Shaping a two-helix minibinder against a cupin domain

A tryptophan sat on one strand of the target site, its broad indole ring offering a greasy surface close to a lysine and a glutamate. It belonged to a cupin type-2 domain-containing protein from the Nitrospinae/Tectomicrobia group, and the binder set against it was a pair of helices, 64 residues in all. Every structure and binding outcome described here came from computational prediction, and none was measured.

Target sequence: MIMPVYRFEDLPDVQHNPGLSSNRGETIKGERMYFAHRRRPAGTEAKPHHHPNEQFIYVLKGREKFWLDGVEHVVGPGDVIHVPANTVHATLALEDMETIYVKDTSWGLKGVPAGEKAPEAMPPDDPF

Starting binder sequence: SKKSPEEKSLEADLERYQEQMKEFKEKVKKKKGESEEDEKLDEEFLRIYRAMIDSTKKRLKALR

Predicted complex (target, then binder):
């Protein structure tokens, strides 16, 4: 069932990409885009990874280091990060983080970590 | 001398990043018949690891 209006507080709050990222939160899957609300505790990371999805991340709260294509950025509230398709990125939360991100649905939500190819047998998304 | 919680955390980060890069380099050495695109991706990962390590070293130096 497709609902035109969602409330994140009514959606499942789940851990995403365990072992790769500390991201936790709610996800809406549309026809062509994921729309996600994410939180990350201070001091936690997303390890270097890439994914075929293009992604935009809007920072609502907190500050973090964001490495994208070998360049370090420090981002905070109001900043938007554009992650082009298949671009390696990593993060370190300097404060408790809250973000909204969008990804296209040409790939699932899982990232491809360092030293791994995007294998044909990549498992589907965990429940969200 | 006495180390702050921040210094201890950064030392742990540095060690972790260095080990991650070491493990990655070992994986790259084991790969054979790698495509040009795979090589570019490997270099992109190396740039990220180096940036993470350099950032942590600079922060530690500033605290010491």
């Amino acid at each position: 069932m497709i609902m035109p209006v969602y409330r994140f507080e009514d959606l499942p709050d789940v851990q995403h990409n365990p072992g790769l990222s500390s991201n936790r939160g709610e996800t809406i899957k549309g026809e062509r885009m994921y729309f996600a609300h994410r939180r990350r505790p201070a001091g936690t990371e997303a390890k270097p990874h890439h994914h075929p999805n293009e992604q935009f991340i809007y920072v609502l709260k907190g500050r973090e280091k964001f490495w994208l294509d070998g360049v370090e950025h420090v981002v905070g509230p109001g900043d938007v990060i554009h992650v082009p398709a298949n671009t390696v990125h990593a993060t370190l939360a300097l404060e408790d983080m809250e973000t909204i991100y969008v990804k296209d649905t040409s790939w699932g939500l899982k990232g491809v970590p360092a030293g791994e190819k995007a294998p044909e047998a990549m498992p589907p998304d965990d429940p969200f | 001398s006495k180390k702050s919680p921040e210094e201890k955390s950064l030392e742990a980060d540095l060690e972790r990043y260095q080990e991650q890069m070491k493990e990655f380099k070992e994986k790259v050495k084991k790969k054979k018949g790698e495509s040009e695109e795979d090589e570019k991706l490997d270099e992109e990962f190396l740039r990220i690891y180096r940036a993470m390590i350099d950032s942590t070293k600079k922060r530690l130096k500033a605290l010491r």

That tryptophan was Trp67. In the starting model, the binder's second helix laid Ile48 and Met52 against it and the target's Pro48, while binder Phe45 covered a patch around the target's His50 and Val88. The first helix reached the target's Glu45, Ala114 and Gly115. Each mutant was built on the best design so far, called the working design, and compared with it.

The first mutant changed aspartate 13 to asparagine, glutamate 44 to glycine and lysine 61 to alanine. Predicted binding was essentially unchanged, and the substitutions were dropped. Binder Glu44 had rested on the target's Val88 and hydrogen-bonded to its backbone, but also lay near the negative Asp69. Glycine gave up both the contact and the repulsion, which may have cancelled out. Position 13 only grazed the target's Leu92, and position 61 had no lasting contact.

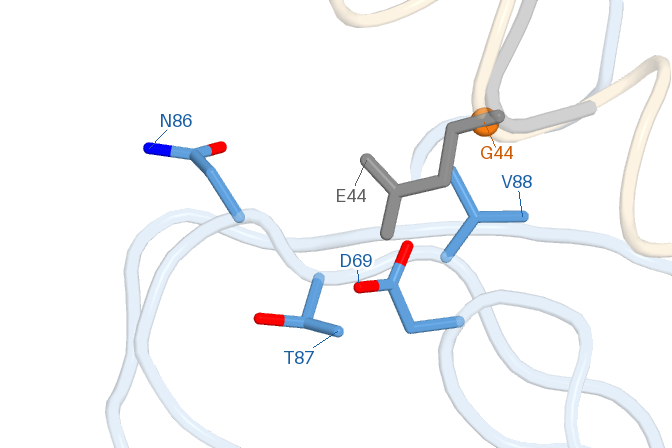
Glutamate 44 to glycine near the target's Asp69 and Val88, with the old side chain gray, the new one orange and target residues blue. In every panel, a dashed line is a polar contact in that particular model; the text counts only contacts that most of the models share.

Arginine 59 to aspartate was predicted to strengthen binding. The arginine, on the second helix, had found no steady partner, whereas aspartate formed a salt bridge with the target's Lys65. Binder Ser55 also settled against Trp67. Placing a negative charge by the lysine probably explained the gain, and this mutant became the working design.

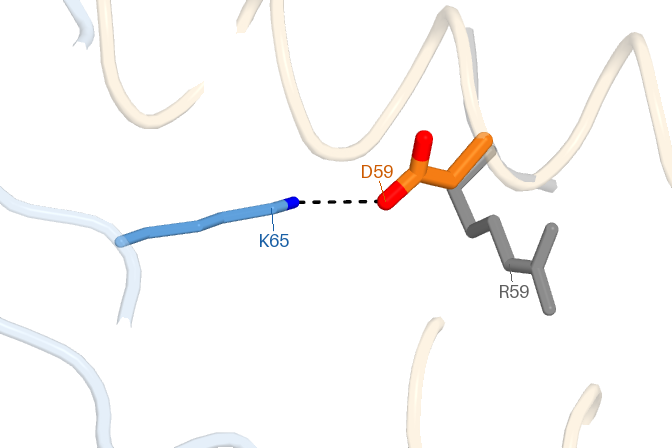
Arginine 59 to aspartate, with the target's Lys65.

With aspartate 38 to glycine, methionine 52 to leucine and serine 55 to asparagine, the modelled interface deteriorated sharply, and the mutant could not be placed reliably. Binder Asp38 had no stable contact in the working design, but Met52 had lain against the target's Pro48 and Trp67, and Ser55 had hydrogen-bonded to Lys65 and Glu72. Disturbing these neighbors was a plausible cause, though no single substitution could be blamed.

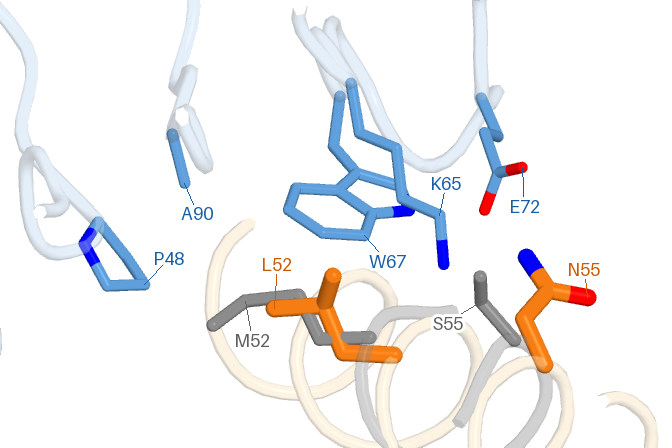
Methionine 52 to leucine and serine 55 to asparagine, overlaid on the earlier pose near the target's Pro48, Lys65, Trp67 and Glu72.

Arginine 16 to glutamate, phenylalanine 24 to glutamate and phenylalanine 45 to tyrosine together left predicted binding about where it was. Binder position 16 traded a salt bridge with the target's Glu45 for one with Lys47, while now facing a like charge. Glu24 largely lost the ring's contact with Ala114 and Gly115. The new tyrosine hydrogen-bonded to the target's His50 and the backbone of Val112, so gains may have offset losses.

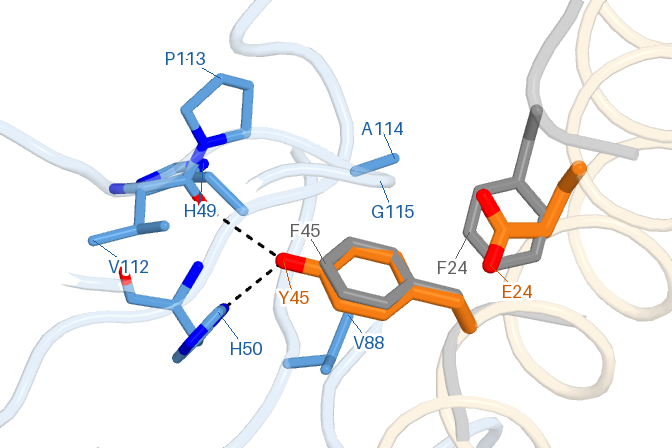
Phenylalanine 45 to tyrosine and phenylalanine 24 to glutamate, with the target's His50, Val112, Ala114 and Gly115.

Methionine 52 to tyrosine made the binder far less likely to bind, by the model. No dependable pose emerged. Methionine's slender, flexible chain had fitted against the target's Pro48 and Trp67, and a rigid ring with a polar tip was probably a poor match for that space.

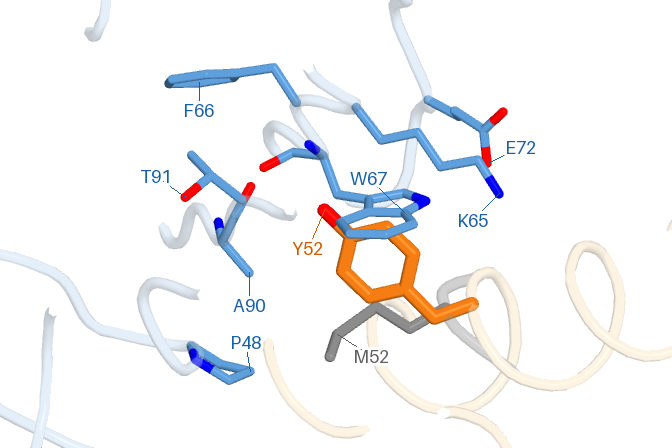
Methionine 52 to tyrosine, overlaid on the earlier pose beside the target's Pro48, Trp67 and Ala90.

Changing lysine 31 to glutamine made little difference to predicted binding. This residue, in the loop between the binder's helices, went from having no regular partner to hydrogen-bonding with the backbone of the target's Gly115. An exposed hydrogen bond competes with water, which may be why it added so little.

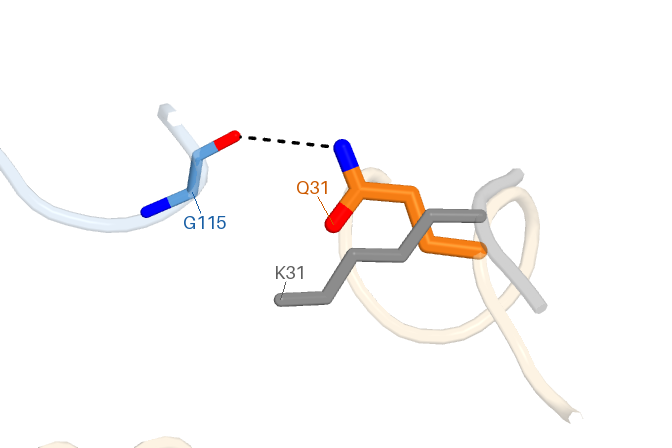
Lysine 31 to glutamine, with the target's Gly115.

Methionine 52 to leucine, on its own, was predicted to weaken binding. Leucine still touched the target's Pro48 and Trp67, so the contacts alone did not explain the loss. Its shorter, branched shape may have fitted less closely. The decline was milder than in the earlier triple mutant, suggesting that the other substitutions there had contributed.

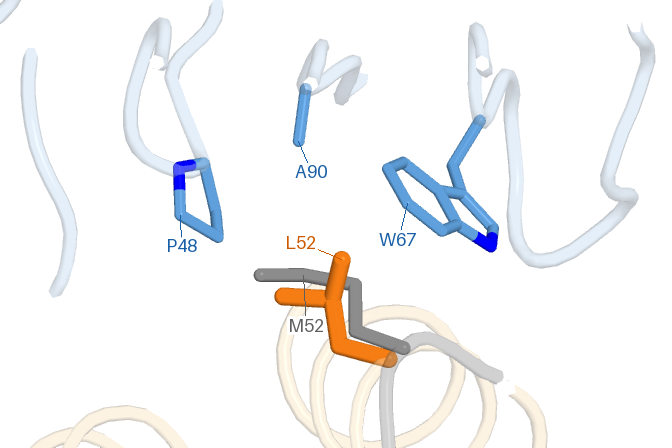
Methionine 52 to leucine, with the target's Pro48, Trp67 and Ala90.

Predicted binding was greatly reduced by serine 55 to isoleucine, which left the binder without a trustworthy placement. Serine's small hydroxyl had bonded to the target's Lys65 and Glu72 right beside Trp67. Isoleucine could make neither bond, and its branch close to the backbone may have crowded the site.

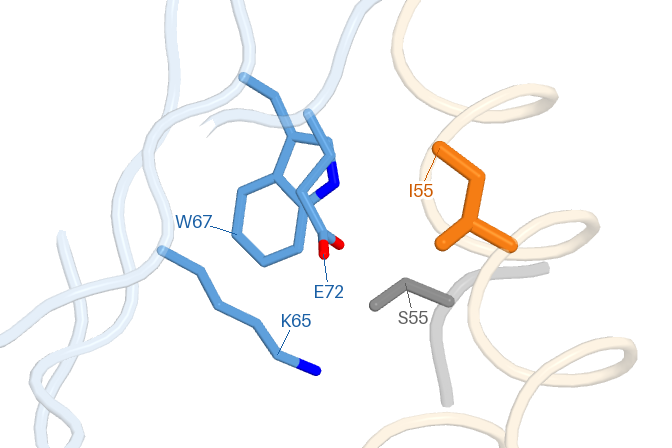
Serine 55 to isoleucine, overlaid on the earlier pose near the target's Lys65, Trp67 and Glu72.

The mutant carrying aspartate 59 to glutamine was predicted to bind more weakly. Its salt bridge to the target's Lys65 became a hydrogen bond, and binder Ser55 lost its hold on Lys65 and Trp67. With both arginine and glutamine faring worse than aspartate, the negative charge seemed to be what mattered.

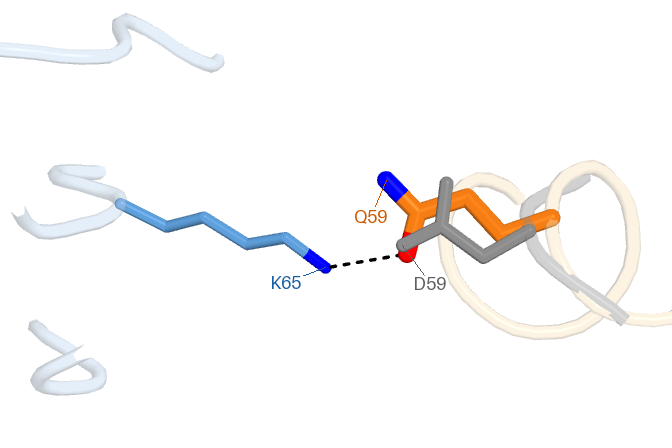
Aspartate 59 to glutamine, with the target's Lys65.

Lysine 27 to tyrosine had no appreciable effect on predicted binding. On the first helix, the ring leaned on the target's Gly115 just as lysine had, while binder Phe24 lost contact with that glycine. The loop apparently offered a larger side chain little extra to grip.

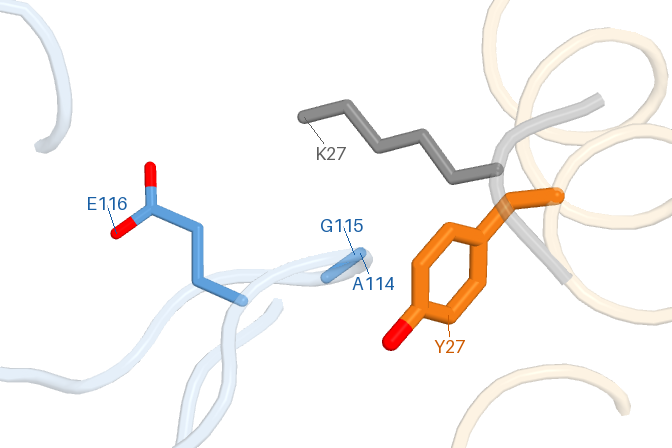
Lysine 27 to tyrosine, with the target's Ala114, Gly115 and Glu116.

Glutamate 44 to glutamine, phenylalanine 45 to isoleucine and aspartate 59 to glutamine were together predicted to weaken binding severely. Gln44 kept its backbone bond to the target's Val88 and removed the repulsion with Asp69. Ile45, however, no longer reached Pro48, His49, His50 or Pro113, and binder Ile48 lost part of its packing. The Lys65 salt bridge also went, a loss already unfavorable alone, but the remaining damage could not be apportioned.

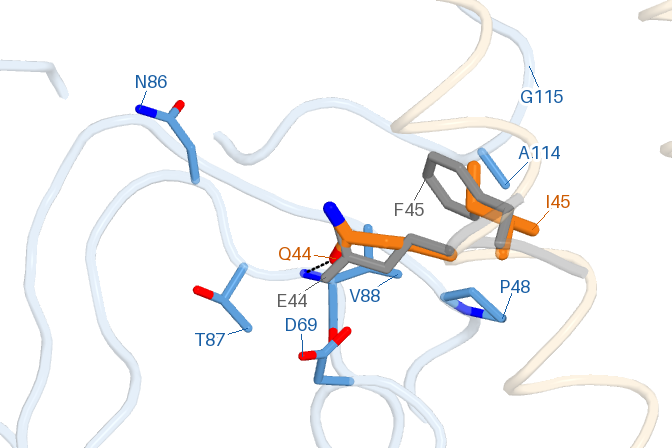
Phenylalanine 45 to isoleucine and glutamate 44 to glutamine, with the target's Pro48, Asp69, Val88 and Ala114.

When phenylalanine 24 to tyrosine, isoleucine 48 to leucine and methionine 52 to valine were combined, predicted binding fell steeply and no credible complex formed. Binder Phe24 had rested on the target's Ala114 and Gly115, while Ile48 and Met52 had shared Pro48 and Trp67. Given the other results at position 52, the short valine was a reasonable suspect, though it was never tested alone.

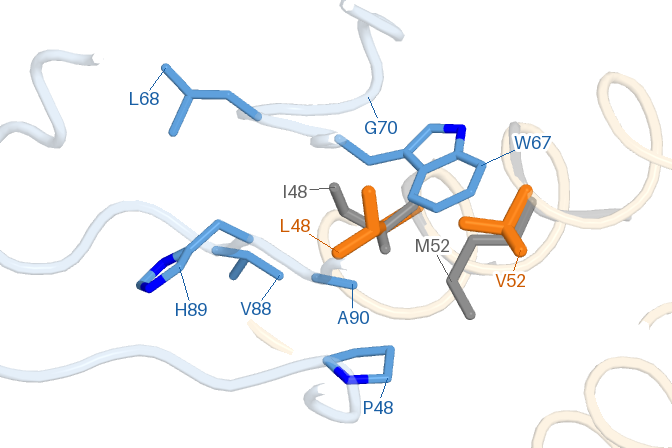
Isoleucine 48 to leucine and methionine 52 to valine, overlaid on the earlier pose near the target's Pro48, Trp67 and Val88.

Glutamate 44 to tyrosine reduced predicted binding. The ring only skimmed the target's Asp69 and Val88, and the backbone hydrogen bond disappeared. Glycine had lost that bond too in a mutant that held level, so poorly accommodated bulk may have been part of the problem.

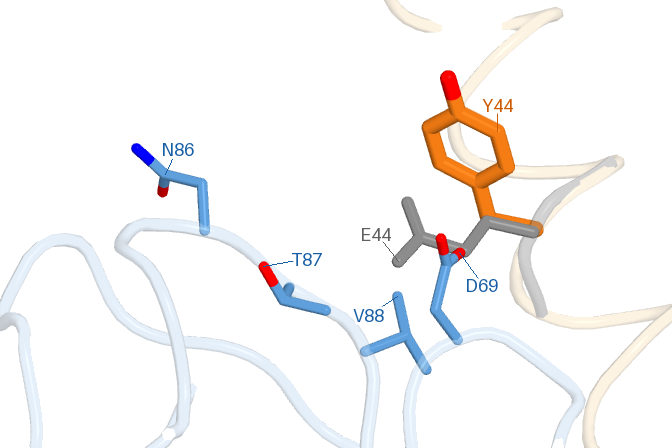
Glutamate 44 to tyrosine, with the target's Asp69 and Val88.

Leucine 41 to phenylalanine, phenylalanine 45 to alanine and serine 55 to leucine left the modelled interface about as good as before. Ala45 nearly vacated its patch, while Phe41 extended from the target's His50 to Asn86 and Val88. Leu55 leaned on Glu72 without serine's hydrogen bonds, and binder Lys27 gained a salt bridge to Glu116. These new contacts may have compensated, but in this combination neither Phe45 nor Ser55 was indispensable.

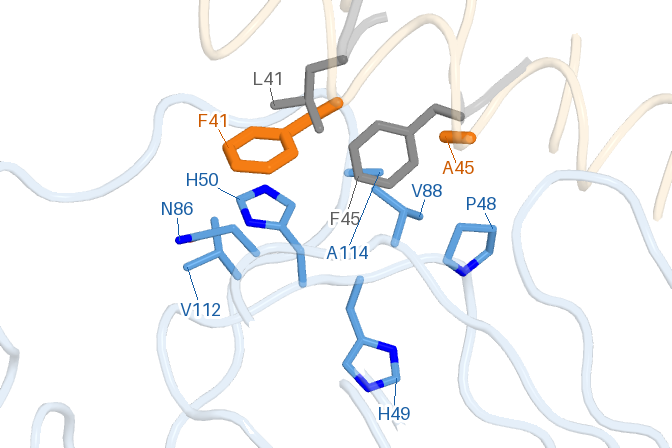
Phenylalanine 45 to alanine and leucine 41 to phenylalanine, with the target's His50, Asn86 and Val88.

A mutant with leucine 41 to phenylalanine, arginine 47 to glutamate and tyrosine 49 to arginine was much less likely to bind, by the model, and its position was uncertain. Binder Arg47 had paired with the target's Asp69, which glutamate would be expected to repel, and Tyr49 had covered Pro48 and Ala114. Phe41 had been tolerated in place of the leucine on His50, although with alanine at 45, so crowding could not be excluded either.

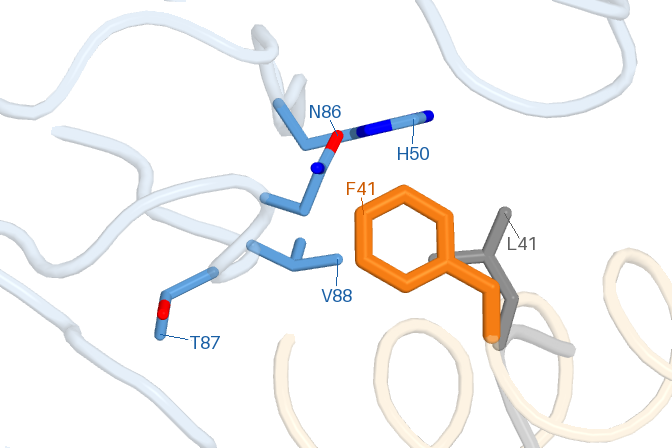
Leucine 41 to phenylalanine, overlaid on the earlier pose near the target's His50, Asn86 and Val88.

With isoleucine 48 to threonine, the binder was predicted to bind more tightly. Isoleucine had spread across the target's Pro48, Val88 and the stretch from Trp67 to Gly70. Threonine kept Pro48 and Val88 and hydrogen-bonded to the backbone of Gly70, where binder Ala51 also made contact. A side chain that was part greasy and part polar seemed to suit this spot, and the working design now carried Thr48 alongside Asp59.

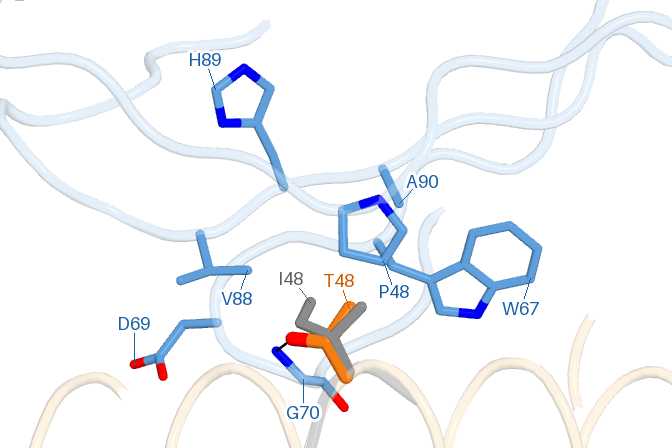
Isoleucine 48 to threonine, with the target's Pro48, Gly70 and Val88.

Glutamate 44 to glycine, phenylalanine 45 to serine and lysine 58 to arginine jointly improved predicted binding, and all were kept. Arg58 formed a salt bridge with the target's Glu72, where lysine had made no steady contact. Gly44 removed the like charge near Asp69, and Ser45 gave up most of the ring's packing. Elsewhere, binder Lys27 paired with Glu116, Lys31 reached Gly115 and Leu41 reached Asn86, while Tyr49 left Ala114. The smaller residues may have let the helices reseat, but no substitution could be credited individually.

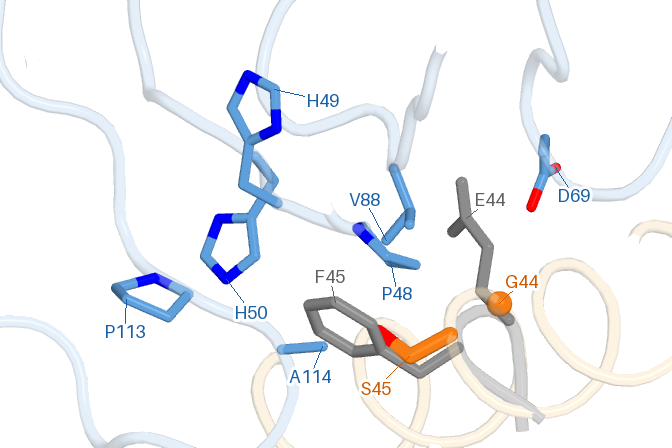
Phenylalanine 45 to serine and glutamate 44 to glycine, with the target's His50, Asp69, Val88 and Ala114.

That mutant was the best overall, carrying Gly44, Ser45, Thr48, Arg58 and Asp59. Its interface was modelled with confidence, and its predicted binding was far better than that of the starting design.

Final binder sequence: SKKSPEEKSLEADLERYQEQMKEFKEKVKKKKGESEEDEKLDEGSLRTYRAMIDSTKRDLKALR

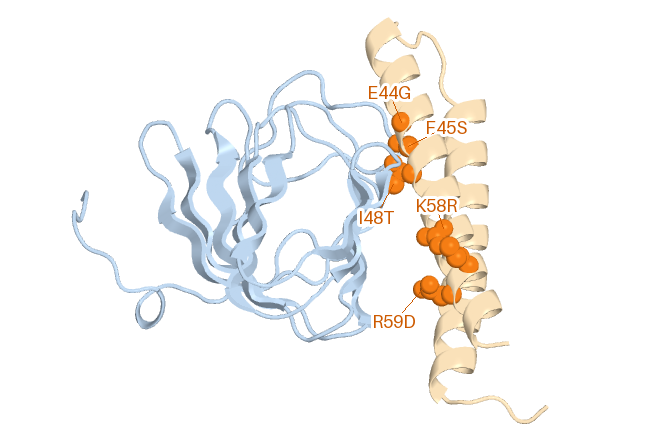
The final complex, with the target pale blue, the binder pale orange and side chains that differ from the start as orange spheres.

The predictions favored a binder whose second helix carried the interface. They preferred flexible methionine at 52 against the target's Pro48 and Trp67, threonine at 48 to combine packing with a bond to the Gly70 backbone, and negative aspartate at 59 opposite Lys65. Small, polar serine at 55 suited Lys65 and Glu72, although leucine was tolerated in one combination. The best design also placed arginines at 47 and 58 opposite the target's Asp69 and Glu72, kept Tyr49 on Pro48 and had small residues at 44 and 45, but the support for these came only from combined substitutions.

The model disfavored leucine or tyrosine at 52, isoleucine at 55, tyrosine at 44 and loss of the negative charge at 59. It was more forgiving of changes along the first helix and the connecting loop. Overall, it favored a close fit at Trp67 ringed by matched charges and hydrogen bonds, with little reward for added bulk.